Interviewer: The target is a DUF695 domain-containing protein, possibly just one domain of it: MSKISIASAVPTNDLDIAKFLHQRFKMSLMGSQKKLSMGEKGFFYTCDLFGNDHVEREKDIRDIVSFFRNKKSPLLFLEIDDDQDWGDLDPENLSEFSISEDEMINTLDSSKGLYE

The starting design is a 71-residue minibinder: SKVSPNMTRKELKKELIKLVLQAKFKIKIIKLRAEKYKETGSEKIKEKIKSNIKSLKEILKDIEEALKLLQ

This is the structural model for those sequences.
Amino acid sequence: MSKISIASAVPTNDLDIAKFLHQRFKMSLMGSQKKLSMGEKGFFYTCDLFGNDHVEREKDIRDIVSFFRNKKSPLLFLEIDDDQDWGDLDPENLSEFSISEDEMINTLDSSKGLYE
Amino acid sequence: SKVSPNMTRKELKKELIKLVLQAKFKIKIIKLRAEKYKETGSEKIKEKIKSNIKSLKEILKDIEEALKLLQ
């Protein structure tokens, strides 16, 4: 099973992004600002993509992508297996394990209709 | 563990759809990481690909079990 984690690719203090996370995902505003300031190490969203709630998780990811694109703020997406821990990844090489935003959206598009 | 003889046919069909989607995603991830391995030669990416292949094999085994129970 695959978990998807999302972070800002670069550290940011953008309050509009922090407010988006607060309002959309009920994160504390200070917690959101802290995660965003950590850049690639500040994972603010994690989900099991292919559970019973797949439609909701797909919408979460699409909403995050849409907002960050509007702010021209880059995202990092990481995929790990269920039996892996983020602590096992080398923090200096996180980008080697990333998937691109376009690849993530293409994957979501290719599964559309199977959950109808 | 995802598939049990106690499941109804309806539950089995729903689980099968989830397993197929997981397999499709894992195959796509393996392909992307294989391209990065070709570019970089990173042994860490190679080990991640091996882990992804092992996970894919487990998913395919669960799919096979679900299909046997649906017969």
């Amino acid at each position: 099973m695959s978990k998807i984690s999302i972070a800002s690719a670069v550290p940011t203090n953008d309050l509009d992004i922090a407010k988006f996370l607060h309002q959309r995902f009920k994160m504390s505003l200070m917690g959101s600002q802290k995660k965003l300031s950590m850049g690639e190490k500040g994972f603010f969203y994690t989900c099991d993509l292919f559970g019973n709630d797949h439609v909701e998780r797909e919408k979460d990811i699409r909403d995050i992508v849409s907002f960050f694109r509007n702010k021209k703020s880059p995202l990092l997406f990481l995929e790990i297996d269920d039996d892996q821990d983020w602590g096992d990844l080398d923090p200096e090489n996180l980008s080697e394990f990333s998937i691109s935003e376009d690849e993530m959206i293409n994957t979501l598009d290719s599964s559309k209709g199977l959950y109808e | 563990s995802k598939v049990s003889p106690n499941m109804t046919r309806k539950e089995l069909k729903k689980e099968l759809i989830k397993l197929v989607l997981q397999a499709k995603f894992k195959i796509k991830i393996i392909k992307l990481r294989a391209e990065k391995y070709k570019e970089t030669g990173s042994e860490k990416i190679k080990e991640k690909i091996k882990s992804n292949i092992k996970s894919l094999k487990e998913i395919l085994k669960d799919i096979e079990e679900a299909l046997k129970l649906l017969q």

How does it sit?

Designer: All structures and binding effects here are computed, not measured. The binder's first helix lays I17, L21 and F25 on a largely hydrophobic patch that includes target F50, L114 and Y115. Farther along, binder K26 and R33 form salt bridges with target E79, and K26 also pairs with target D81. The second helix reaches target D81, E96 and F97. This design is our baseline until a variant improves on it.

Interviewer: Does L21→H/K24→M bind less or more avidly than the baseline?

Designer: About equally avidly, by prediction. Histidine keeps much of leucine's packing, giving up target Y115 while hydrogen bonding to target S110. Binder K24 only grazes that serine, and methionine finds no steady partner.

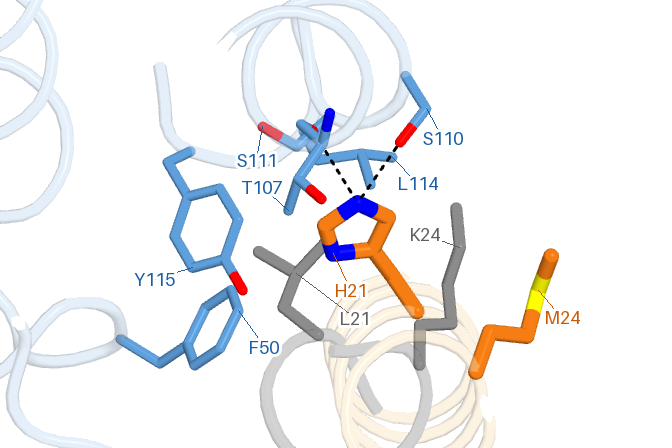
L21→H/K24→M near target F50, S110 and Y115, with old side chains gray, new ones orange and target residues blue. Dashes in these pictures mark polar contacts in a single prediction; the text follows the consensus of the predictions, so the two can differ.

Interviewer: Suppose someone swaps in S4→N/K54→E. Is that an upgrade?

Designer: More of a wash in predicted binding. Neither position holds a lasting target contact before or after, which may be why even a charge reversal is tolerated.

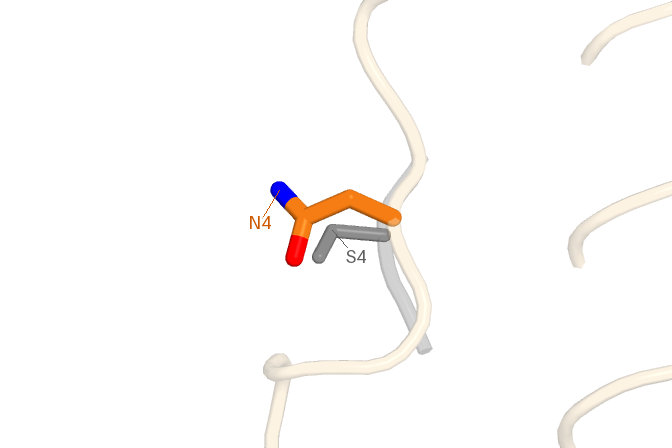
S4→N, with no target residue close enough to draw.

Interviewer: Describe how K2→H/F25→R binds compared with the baseline.

Designer: Far more weakly, as modelled, with no reliable pose. Binder K2 only brushes the target, whereas F25 nestles among target S2, I4, F50, E79 and T107. Burying a charge in place of that ring is the likelier cause, though neither substitution appears alone.

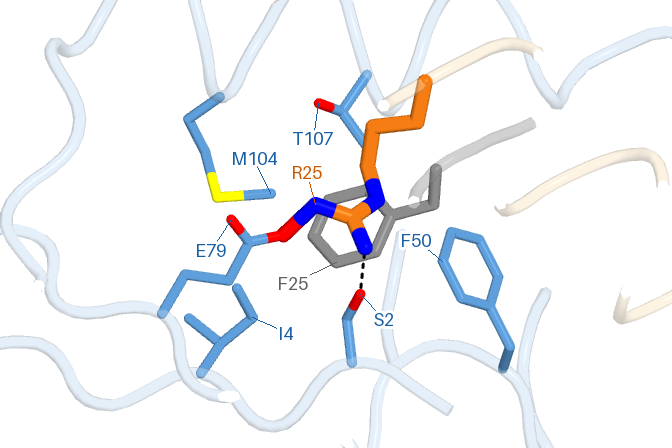
F25→R among target I4, F50, E79 and T107.

Interviewer: Would K26→Y/L32→K bind better or worse?

Designer: The prediction is about the same. Tyrosine still hydrogen bonds to target S2 but cannot keep the salt bridges to target E79 and D81. Binder K32 turns packing against target E103 into a salt bridge, possibly compensating.

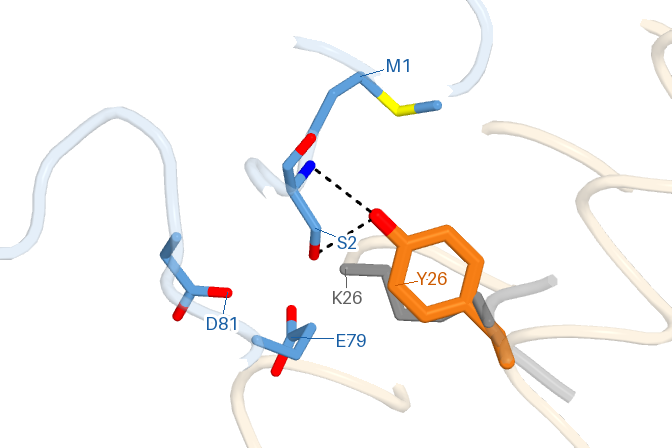
K26→Y beside target S2, E79 and D81.

Interviewer: Does L21→F/K28→I help or hurt?

Designer: Neither, in the predictions. The ring retains leucine's partners and adds target L49 and H54, while isoleucine rests on target T107, which lysine only skims. The added contacts don't explain the level result.

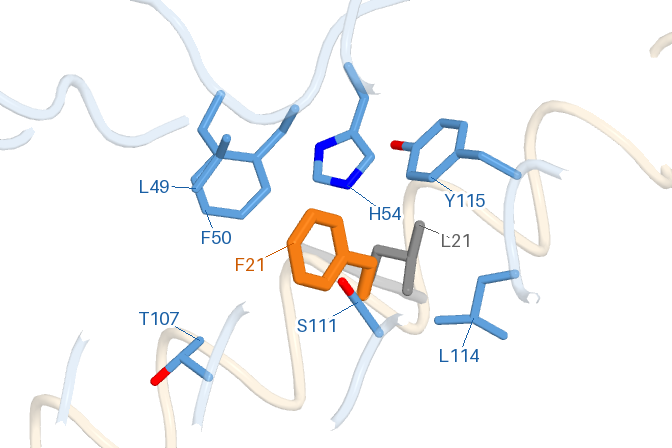
L21→F among target L49, F50, H54 and Y115.

Interviewer: Is K2→R/K18→L a better binder than the baseline?

Designer: Yes, it's predicted to be better, and it becomes the baseline. Arginine leans on target M1 and hydrogen bonds to the backbone of target F50. At binder position 18, lysine's hydrogen bond to target N52 gives way to leucine packing against target H54. A nonpolar side chain plausibly suits this aromatic neighborhood, but either substitution could supply the gain.

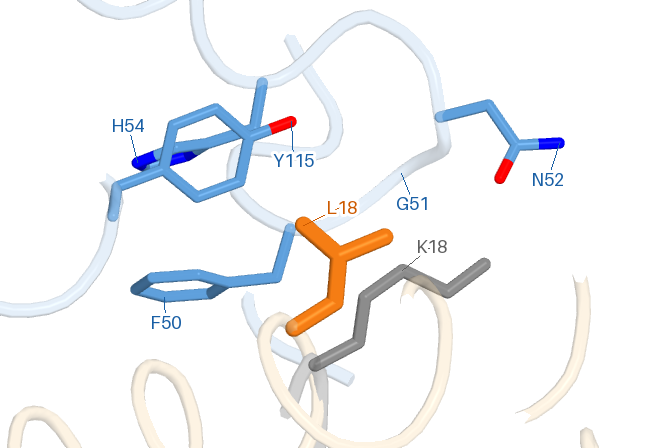
K18→L near target G51, N52, H54 and Y115.

Interviewer: Does L21→M/L32→I bind less or more avidly than that?

Designer: More avidly, as computed, so both carry forward. Methionine keeps target F50, S111, L114 and Y115 and adds H54. Phenylalanine also reaches that histidine without a gain, so methionine's flexibility may matter more than its reach. Isoleucine sits against target E103 as leucine does, and could contribute through shape.

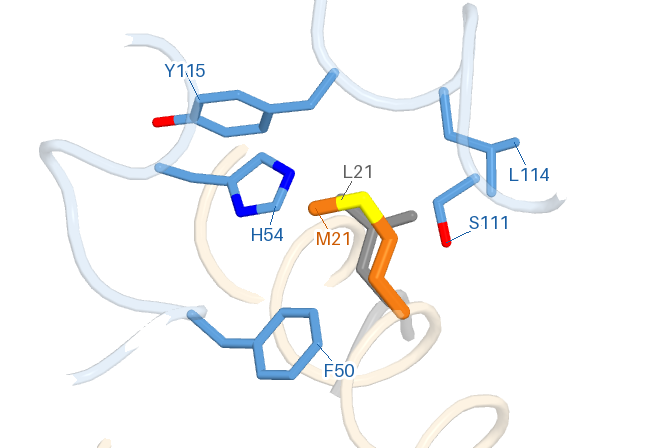
L21→M among target F50, H54, L114 and Y115.

Interviewer: Suppose K28→L/K48→I goes in. An upgrade?

Designer: Yes, a predicted upgrade, and the new baseline. Leucine preserves the contact with target T107. Isoleucine gives up a salt bridge to target D81 and a hydrogen bond to target Q84, lying instead against target E96 and F97. Both lysines already pack there, and nonpolar replacements may do that job with less cost in shedding water.

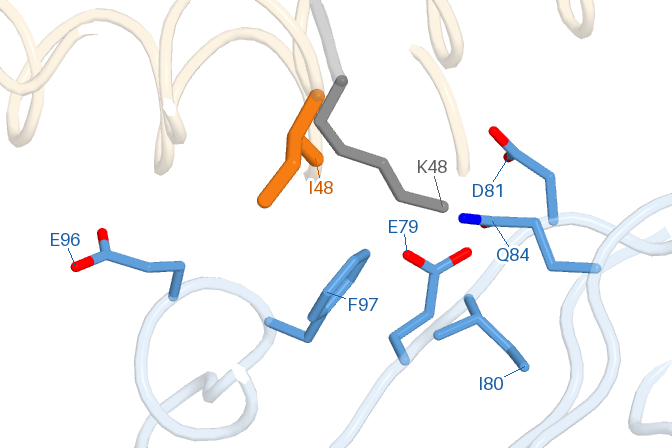
K48→I near target D81, Q84, E96 and F97.

Interviewer: Describe how S51→R/S55→R compares.

Designer: It's expected to bind much as the baseline does. The arginines form salt bridges with target D83 and D82 respectively, while binder S51's hydrogen bond to target D81 disappears. Water competes well for surface charges, which may limit the benefit.

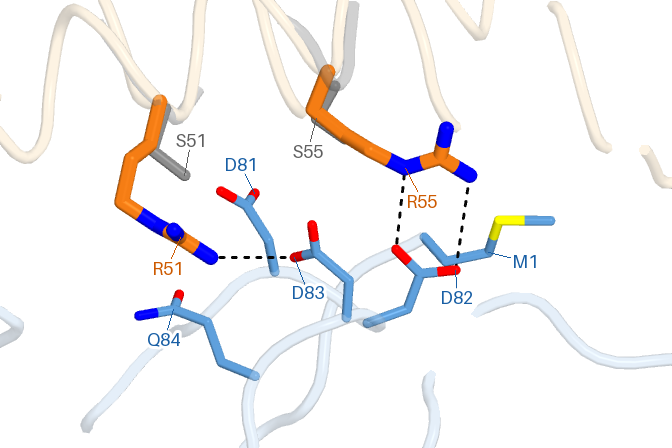
S51→R/S55→R beside target D81, D82, D83 and Q84.

Interviewer: Would R2→H/L28→M bind better or worse?

Designer: Neither; modelled binding is about the same. Histidine loses the hydrogen bond to target F50, while methionine keeps target T107 and adds S110. Either that bond is dispensable or the extra packing offsets it.

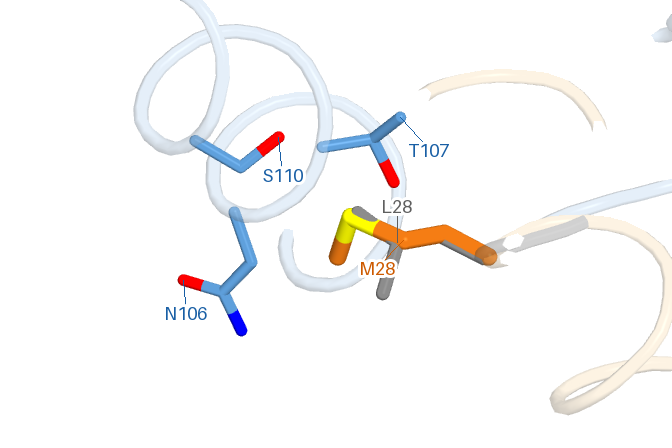
L28→M near target N106, T107 and S110.

Interviewer: Does R2→K/I48→M help or hurt?

Designer: It hurts predicted binding. Lysine keeps the charge but not the bond to target F50. Methionine holds target F97 but lets go of E96, and binder R33 loses its contacts with that phenylalanine. Since the previous variant tolerates losing arginine, I suspect position 48.

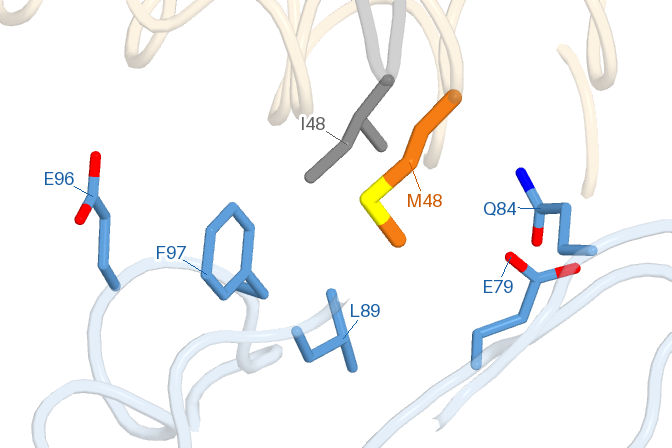
I48→M near target E79, E96 and F97.

Interviewer: Is I32→R/S51→K a better binder?

Designer: No, it's predicted to be poorer. Arginine gains a salt bridge to target E103 and a backbone hydrogen bond to target S98. However, lysine forfeits serine's bond to target D81, and binder L28 comes off target T107. The new polar contacts may not repay those losses.

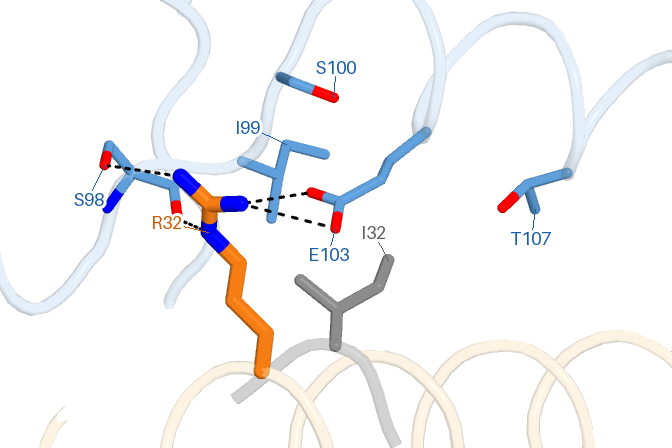
I32→R beside target S98, I99 and E103.

Interviewer: Does R2→Y/K26→H bind less or more avidly?

Designer: Far less avidly, by prediction. Tyrosine has no stable partner. Histidine, shorter than lysine and mostly neutral, hydrogen bonds to target D81 but loses the salt bridges and the bond to target S2. Binder L18 also leaves target H54. Lost charge may contribute, though the variant with neutral Y26 holds level, so it is unlikely to be everything.

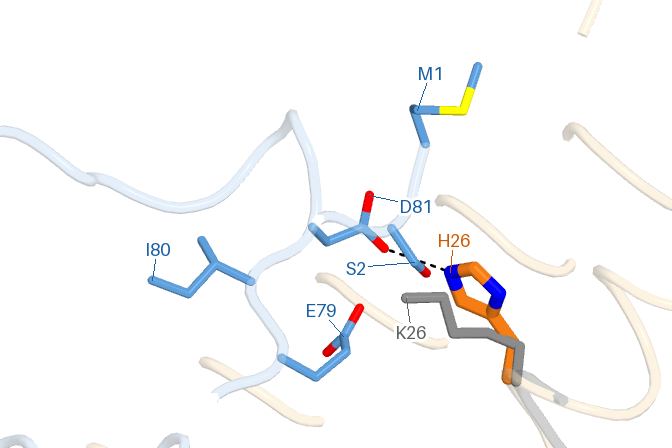
K26→H near target S2, E79 and D81.

Interviewer: Suppose someone makes R33→E/K44→S. Is that an upgrade?

Designer: No, a large predicted downgrade, without a dependable pose. Binder R33 pairs with target E79 and hydrogen bonds to the backbones of target E79 and F97. Glutamate cannot donate those bonds and would probably be repelled. Shortening binder K44, which lies against target N93, E96 and F97, may add to the damage.

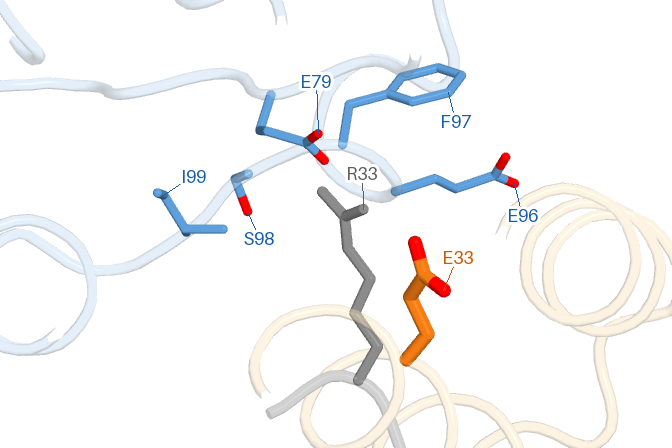
R33→E beside target E79, E96 and F97.

Interviewer: Describe how L18→F/K26→R binds.

Designer: More weakly than the baseline, as modelled. Phenylalanine adds target F50 to the H54 contact, and arginine keeps the salt bridges but drops the bond to target S2. Binder R2, Q22 and F25 all lose contacts, suggesting that the extra bulk shifts how the binder sits.

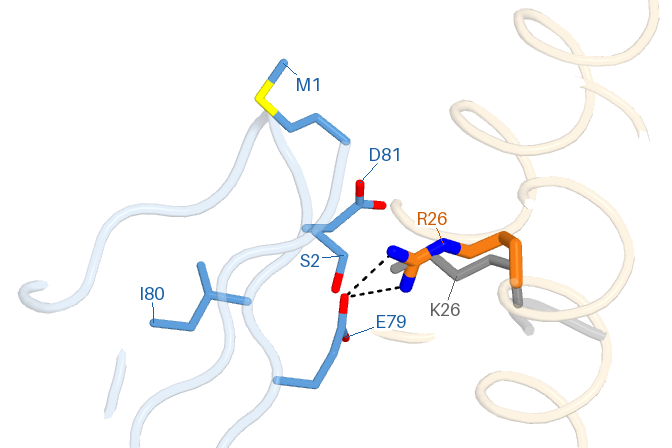
K26→R near target S2, E79 and D81.

Interviewer: Would L18→Q/N52→R bind better or worse?

Designer: Far worse, in the predictions. Glutamine abandons leucine's packing on target H54. Arginine expands asparagine's hydrogen bond to target D81 into a network including target E79 and Q84, yet binder R2 and S51 lose their hydrogen bonds. Lost nonpolar packing, crowding by arginine, or both could be responsible.

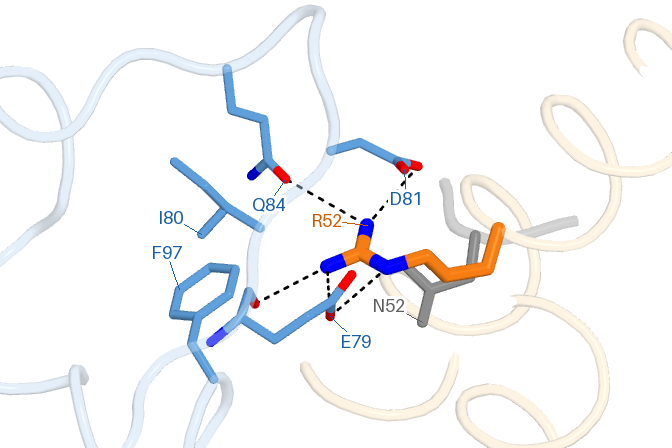
N52→R among target E79, I80, D81 and Q84.

Interviewer: Does K44→N/N52→K help or hurt?

Designer: Neither, as computed. Asparagine trades packing on target N93 and F97 for a hydrogen bond to target E96. Lysine forms salt bridges with target E79 and D81, while binder Q22, F25 and K26 shed contacts. Gains and losses seem to balance.

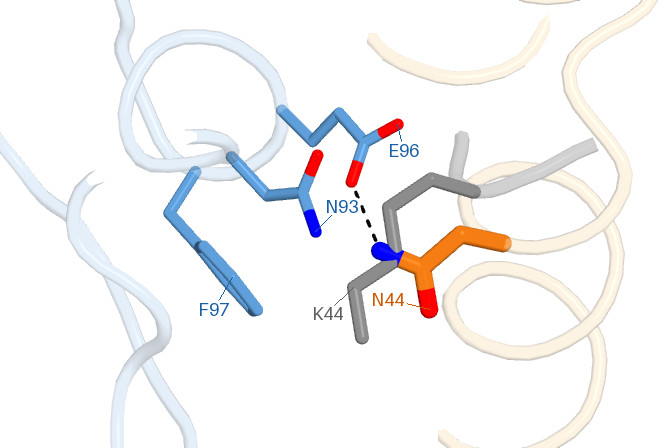
K44→N beside target N93, E96 and F97.

Interviewer: Is K36→R/E58→R a better binder?

Designer: Yes, it's expected to bind better, and both substitutions join the baseline. Where lysine only grazes target S98, binder R36 hydrogen bonds to its backbone and pairs with target E103. Binder R58 replaces an unengaged glutamate and forms a salt bridge with target D82. Both plausibly suit this acidic surface, though their shares are unknown.

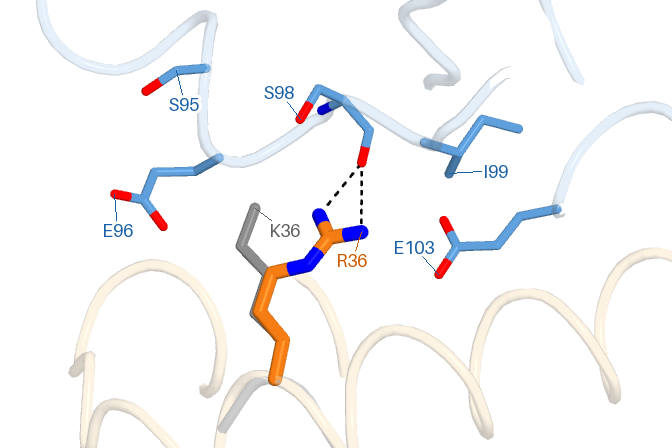
K36→R near target S98, I99 and E103.

Interviewer: Does Q22→M/S55→H bind less or more avidly?

Designer: About equally avidly by prediction, so the baseline stands. Methionine touches target M1 and F50 just as glutamine does. Histidine adds hydrogen bonds to target D81 and D83, perhaps offset by binder I17 leaving target Y115.

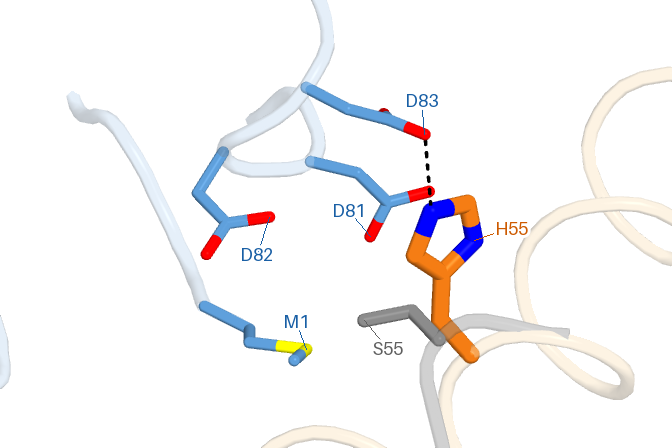
S55→H beside target D81, D82 and D83.

Interviewer: Which design comes out best overall?

Designer: The one carrying K2→R/K18→L/L21→M/K28→L/L32→I/K36→R/K48→I/E58→R: SRVSPNMTRKELKKELILLVMQAKFKILIIKIRAERYKETGSEKIKEIIKSNIKSLKRILKDIEEALKLLQ

It is predicted to bind far better than the start, with a confidently modelled interface.

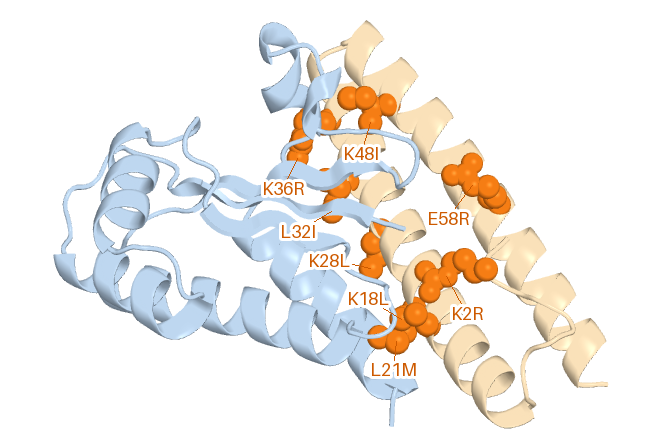
The final complex, with the target pale blue, the binder pale orange and side chains that differ from the start as orange spheres.

Interviewer: What does this target want from a binder?

Designer: The predictions favor a nonpolar face on the first helix: binder L18 against target H54, M21 among target F50, L114 and Y115, F25 against target F50 and T107, L28 on target T107, and I32 beside target E103. On the second helix, they favor I48 against target E96 and F97.

Around that face, they favor positive side chains that meet acids or backbone: binder K26 at target E79 and D81, R33 at target E79 and F97, R36 at target S98 and E103, and R58 at target D82. Binder R2 reaches target F50 but appears replaceable. Because substitutions come in pairs, each individual preference is an inference.

They argue against a charge at binder position 25 or an acid at 33, and suggest caution with glutamine or phenylalanine at 18, histidine or arginine at 26, and methionine at 48. Despite the target's acidity, extra positive charge at binder positions 32, 51, 52 or 55 brings no predicted gain in these pairings. A new salt bridge seems most useful when it leaves the existing packing and hydrogen bonds intact.